A broad patch of nonpolar side chains with a charged border poses two problems for a binder: it must fit the oily surface closely enough to displace water, and it must meet the surrounding charges without leaving polar groups buried and unpaired. The VWFA domain of the transmembrane cell adhesion receptor mua-3, from Caenorhabditis elegans, presents such a site, here to a minibinder of 64 residues. All structures and outcomes below are computed predictions, untested by experiment.

Target sequence: DLVFLIDGSGSIGSYVFKNEVLRFVREFVELFEIGRSKTRVGLIQYSDQIRHEFDLDQYGDRDSLLKGISETQYLTGLTRTGAAIQHMVQEGFSERRGARPQQSDIARVAIILTDGRSQDNVTGPADSARKLSINTFAIGVTDHVLASELESIAGSPNRWFYVDKFKDLDTRLRSMI

Starting binder: GEIEERRAQTRRLRRRVEAFRRRVLRRVDAADEGDEEAMRRLAMLSITVMIAMQTAEIMRRALQ

This is the structural model for those sequences.
């Protein structure tokens, strides 16, 4: 089960949202086999609002999933990343929204893309996610991002990334075999 | 069985990600550092590879 939690706040801008954030989501899921017995993908957009763009069981094939991602409309608003993560913990991996049961030994992965500083606390919600075996990754897509916030979300130094530190990314990519 | 199919899916994912990693590294080696937009593009692709590799490992461990 794979859930993307994408920052749609006003500071990210429509260009970055469409051409970098949504493009990332599309390209990432293309690596996976999509289906009810394969990889299920959900998408949540947040700002000061939280919008489920689609649930884990909504798309059962790659082409419909890619279309659904592309049709995502930019919200704008403030940045409340902590509230969004808490909602993901409570709802985003729920069976009601098409997740497989936690005891089924299906991997749970959440990828959080954010453009800046949350106006709320991210640490508690991120800890709650890890207690439910949700593997979190954090990507900072602008130069406003606090590395400490990304690290709090990811919980591990190898699970957060900062787009503007390409030299670091290049080194890390080459060391992974 | 379902577990055997999940293992096969994981192996296929690893192969696709490894091939993609090699392609991204070739692009990085050929990159013009002066093109900021291209460098951001390569940064996002590098992040894709690194998360996908870790996701494949998470999937593999879940099936032990």
């Amino acid at each position: 089960d794979l859930v993307f939690l994408i920052d749609g706040s006003g500071s990210i801008g429509s260009y970055v949202f469409k051409n970098e954030v949504l493009r990332f989501v599309r390209e990432f899921v293309e690596l996976f086999e999509i289906g009810r017995s394969k990889t299920r993908v959900g998408l949540i957009q947040y700002s000061d609002q939280i919008r489920h763009e689609f649930d884990l069981d909504q798309y059962g094939d790659r082409d419909s999933l890619l279309k659904g991602i592309s049709e995502t409309q930019y919200l704008t608003g403030l940045t409340r990343t902590g509230a969004a993560i808490q909602h993901m913990v409570q709802e985003g991996f729920s069976e009601r929204r098409g997740a497989r049961p936690q005891q089924s030994d299906i991997a749970r992965v959440a990828i959080i893309l954010t453009d800046g500083r949350s106006q709320d606390n991210v640490t508690g919600p991120a800890d709650s996610a890890r207690k439910l075996s949700i593997n979190t990754f954090a990507i900072g897509v602008t130069d406003h991002v606090l590395a400490s916030e990304l690290e709090s979300i990811a919980g591990s130094p190898n699970r957060w990334f900062y787009v503007d530190k390409f030299k670091d990314l290049d080194t890390r990519l080459r060391s992974m075999i | 069985g379902e577990i055997e199919e999940r293992r096969a899916q994981t192996r296929r994912l690893r192969r696709r990600v490894e091939a993609f990693r090699r392609r991204v590294l070739r692009r990085v080696d050929a990159a013009d550092e002066g093109d900021e937009e291209a460098m951001r593009r390569l940064a996002m692709l590098s992040i894709t590879v690194m998360i996908a590799m870790q996701t494949a490992e998470i999937m593999r461990r879940a099936l032990q």

The binder's second helix lies along target residues F24, F28, F137, I139 and F161, while its first helix reaches target L31, F32 and L173. Each mutant is made from the incumbent, the best design so far, and is compared with it. Substitutions are carried forward only when a mutant replaces the incumbent.

The first mutant combines M to V at position 44, M to W at position 53 and M to W at position 59, and it is predicted to bind worse. All lie in the second helix. Valine keeps the contacts with target F24 and V163, binder W53 holds target M176 but loses I177, and binder W59 settles against target F32 and T39. Rigid indole rings may fit less easily than flexible methionines, but no single substitution can be blamed.

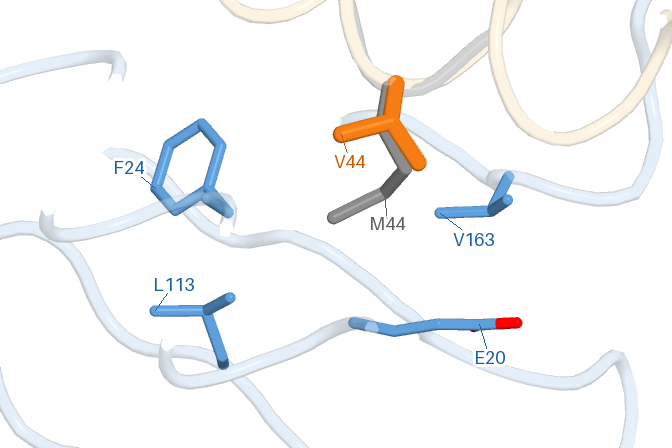
M to V at position 44 near target F24 and V163, with the old side chain gray, the new one orange and target residues blue. Only one of the repeated predictions is pictured each time, with dashes for its possible hydrogen bonds; the text goes by what most predictions agree on, which may be fewer bonds.

With I to M at position 47, the modelled interaction is essentially unchanged, and the incumbent stays. Both side chains sit among target I139, F161, V163 and L169, which suggests that this nonpolar pocket accepts a branched or an unbranched chain of similar volume.

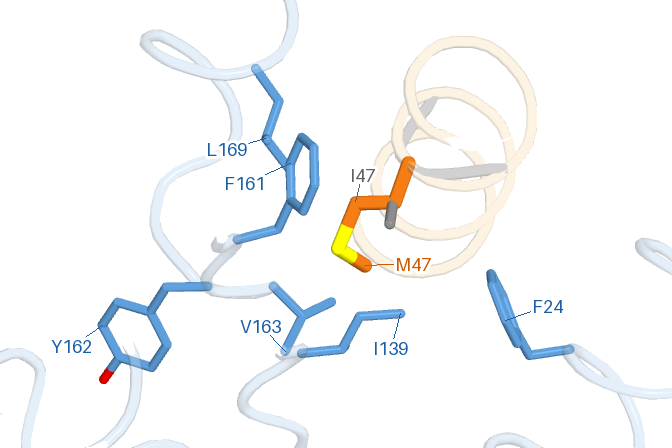
I to M at position 47, with target I139, F161, V163 and L169.

M to S at position 50 likewise leaves predicted binding about the same. Methionine reaches from the second helix to target F161, L169, R172, L173 and M176, whereas the short serine retains only F161 and M176. The contacts do not explain why so much packing can go at so little cost.

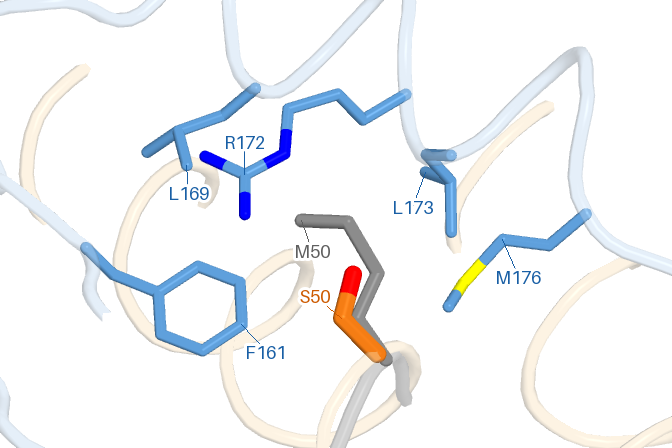
M to S at position 50, with target F161, L169, R172, L173 and M176.

In the first helix, F to I at position 20 performs on a par with the incumbent in silico. The phenyl ring rests on target L31, which isoleucine only grazes. New contacts elsewhere, of binder V24 with target L173 and binder A43 with target F166, may make up the difference.

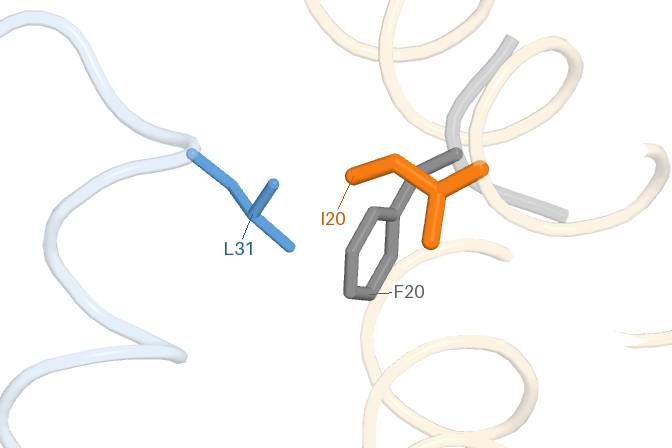
F to I at position 20, beside target L31.

Together, R to N at position 6, E to W at position 37 and R to T at position 41 are predicted to destabilize the complex. Binder R6 hydrogen-bonds to the backbone of target S104 and leans on I106, while asparagine hardly reaches that loop. Threonine gives up the salt bridge to target E27, although it also removes a positive charge from beside target R23. Tryptophan gains packing against target Y15. The lost polar interactions plausibly outweigh the gains, though their effects cannot be separated.

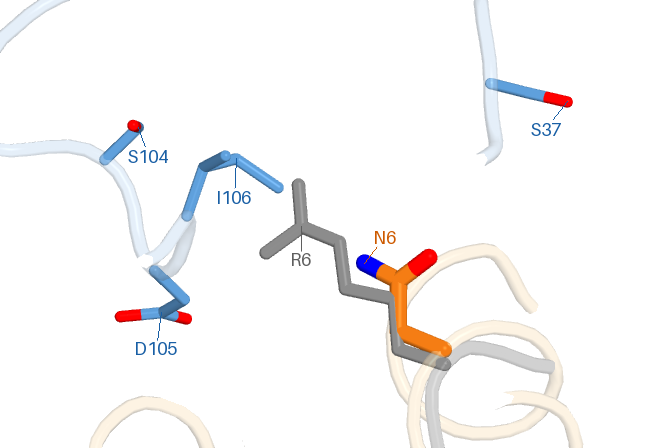
R to N at position 6, with target S37, S104, D105 and I106.

I to Q at position 58 makes no appreciable difference to predicted binding. Isoleucine, late in the second helix, lies against target N135 and F137. Glutamine leaves F137, meets target A107 and hydrogen-bonds to N135, apparently an even trade of nonpolar contact for polar.

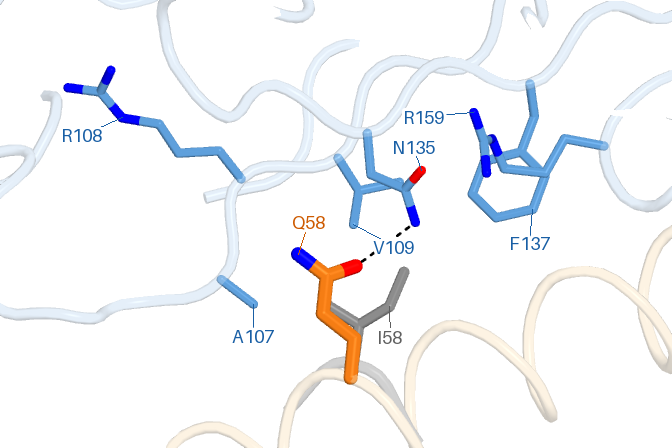
I to Q at position 58, with target A107, N135 and F137.

A mutant carrying Q to R at position 9 and A to S at position 43 roughly matches the incumbent in silico. Arginine loses the glutamine's hydrogen bond to the backbone of target S37 but lies along target E33 as well as K38. Serine stays against target V163 and adds a hydrogen bond to its backbone. The effects may cancel, or each may be small.

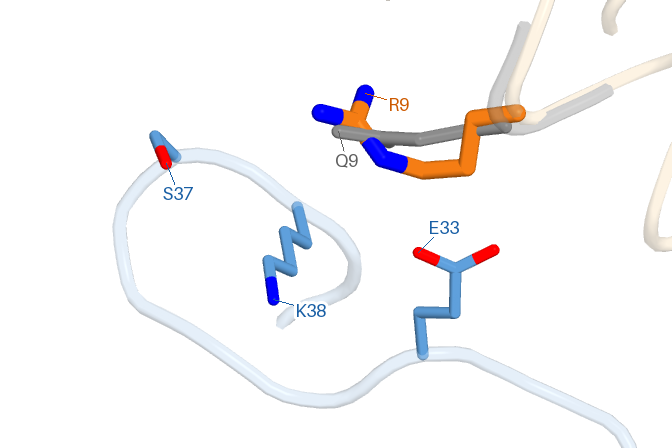
Q to R at position 9, with target E33, S37 and K38.

With R to Y at position 6, L to F at position 13 and F to W at position 20, the modelled interaction gets weaker. Tyrosine loses the hydrogen bond to the backbone of target S104, phenylalanine covers the same target L31 and F32 as leucine, and tryptophan scarcely meets L31. Larger rings thus bring the first helix no new packing partners. Replacing binder R6 again accompanies a decline, which hints at a useful role without isolating it.

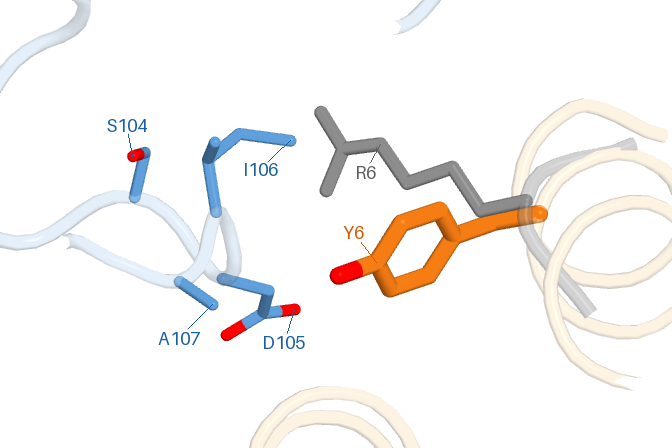
R to Y at position 6, with target S104, D105, I106 and A107.

R to K at position 12 is predicted to leave binding much as it is. Lysine preserves the charge but not the salt bridge to target E33, so that particular pairing seems to contribute little.

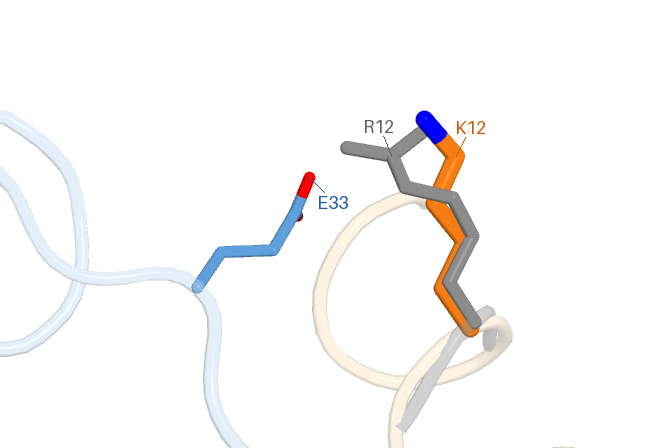
R to K at position 12, beside target E33.

Pairing Q to E at position 9 with M to F at position 53 also has little effect on the modelled interaction. Glutamate keeps contact with target K38, loses the hydrogen bond to the backbone of target S37 and brings its charge close to target E33. Phenylalanine retains target M176 but not I177. Attraction to the lysine may offset repulsion between the glutamates.

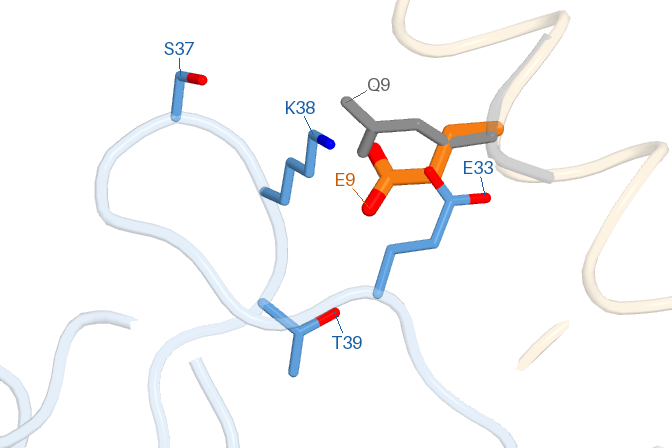
Q to E at position 9, with target E33, S37 and K38.

The mutant with L to Y at position 42, L to V at position 45 and M to V at position 50 underperforms in silico. Tyrosine still meets target F166, and position 45 remains at the fringe of target E27. Binder V50 loses target L169, R172 and L173, but serine loses the same partners without penalty, so that alone is no explanation. The cost may lie with the tyrosine, or with placing β-branched valines in a helix, and the contacts do not settle which.

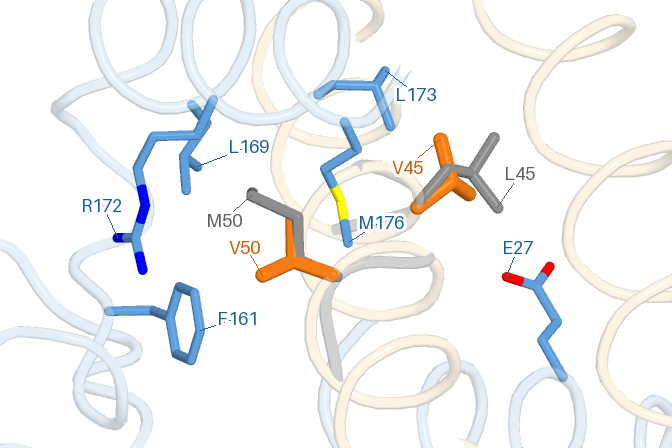
M to V at position 50 and L to V at position 45, with target E27, F161, L169, L173 and M176.

A to K at position 62 is predicted to boost binding, and this mutant becomes the incumbent. Alanine, near the end of the second helix, only brushes target D105. Lysine extends along target D105, I106 and A107 and hydrogen-bonds to the backbone of S104. Binder R6 also gains a salt bridge to target D105, and binder L63 comes to rest on that aspartate. A long, positive side chain probably suits this loop because its methylenes can pack while its amine reaches a backbone oxygen near an acidic residue.

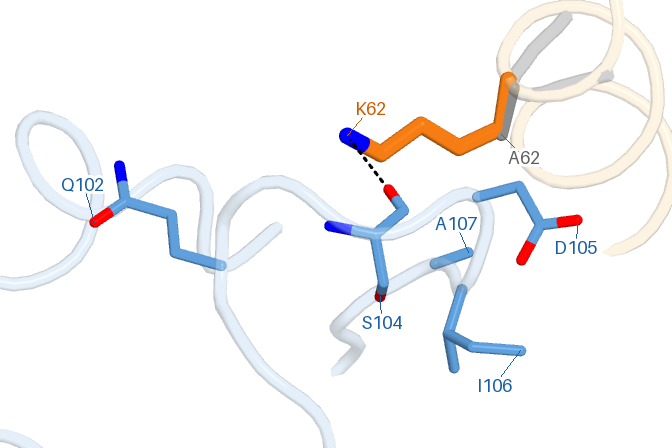
A to K at position 62, with target S104, D105, I106 and A107.

On this background, Q to K at position 9, R to K at position 21 and R to K at position 40 are predicted to diminish binding. Binder R40 bridges target E20 and D164 and hydrogen-bonds to the backbone of V141, whereas lysine keeps only E20. Binder K21 loses hydrogen bonds to the backbone of target L173 and R174, and binder K9 slips off target K38. An amine cannot span as many acceptors as a guanidinium group, a likely cause, though the responsible position is uncertain.

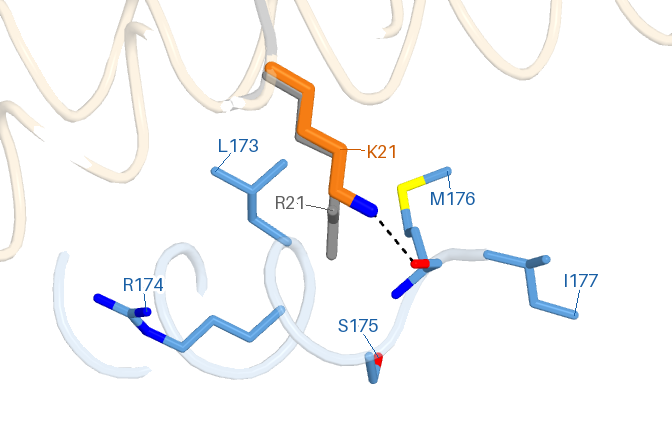
R to K at position 21, with target L173, R174, M176 and I177.

With L to K at position 25, the design is predicted to bind worse. Leucine reaches from the first helix to target L173 and R174. Lysine forfeits that packing and sets a positive charge beside the target arginine, so lost nonpolar contact and repulsion probably act together.

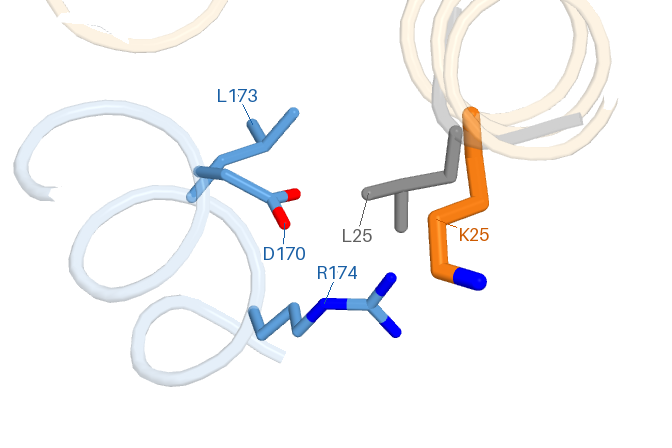
L to K at position 25, with target D170, L173 and R174.

Q to E at position 9, now combined with R to H at position 41, is predicted to stabilize the complex, and both substitutions pass into the incumbent. Binder R41 pairs with target E27 at the price of approaching the like charge of target R23. Histidine, shorter and mostly neutral, lies against both and hydrogen-bonds to each. Binder E9 again sits by target K38 and E33. Its earlier appearance in a neutral mutant points toward histidine as the source of the gain, but neither substitution is tested alone.

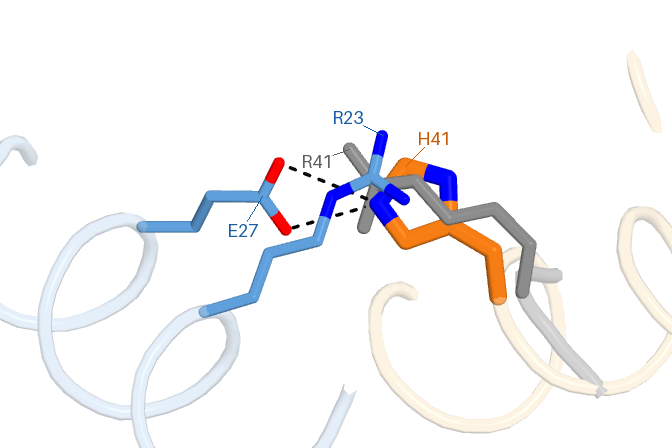
R to H at position 41, with target R23 and E27.

A mutant with R to G at position 21, V to I at position 28 and T to V at position 55 outperforms the incumbent in silico and replaces it. Threonine touches target F32, while valine, with a methyl in place of the hydroxyl, also reaches target V109 and F137. Binder I28 stays on target F166. Glycine surrenders the arginine's hydrogen bonds to the backbone of target L173 and R174 along with its packing, but binder L25 gains contact with target I177. A better nonpolar fit is a reasonable explanation, though the credit belongs to the set.

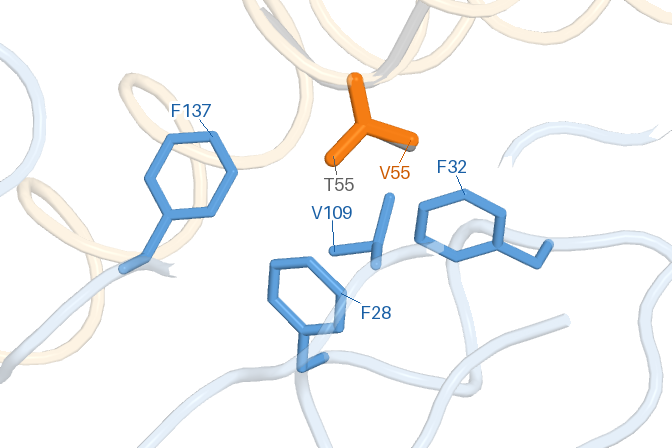
T to V at position 55, with target F28, F32, V109 and F137.

This last mutant is the best design overall, predicted to bind far better than the start and modelled with a confident interface. It carries Q to E at position 9, R to G at 21, V to I at 28, R to H at 41, T to V at 55 and A to K at 62.

Final binder: GEIEERRAETRRLRRRVEAFGRRVLRRIDAADEGDEEAMRHLAMLSITVMIAMQVAEIMRRKLQ

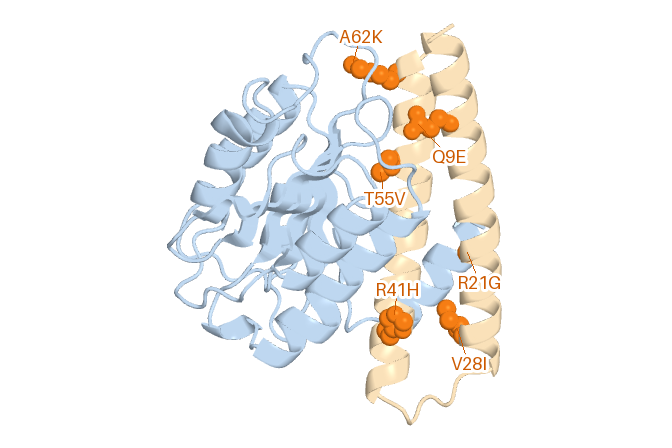
The whole final complex, with the target pale blue, the binder pale orange and side chains that differ from the start as orange spheres.

For this target, the predictions favor a nonpolar stripe along the binder's second helix, in which M44, I47, I51 and V55 cover the target's phenylalanine-rich center. Binder L13, L25 and I28 extend that cover from the first helix. Around the border, they favor polar groups matched to their surroundings: arginine at position 40 between target E20 and D164, a mostly neutral hydrogen-bonding side chain at 41 facing target R23 and E27, and long positive side chains at 6 and 62 beside the target loop from S104 to A107. The clearest evidence, from single substitutions, supports leucine at 25 and lysine at 62, while positions 12, 20, 47, 50 and 58 each tolerate the replacement tried alone. The predictions argue against a positive charge at position 25, next to target R174. Less certainly, because the substitutions come in groups, they also disfavor adding several bulky aromatic rings at once and giving up the arginines at positions 6 and 40.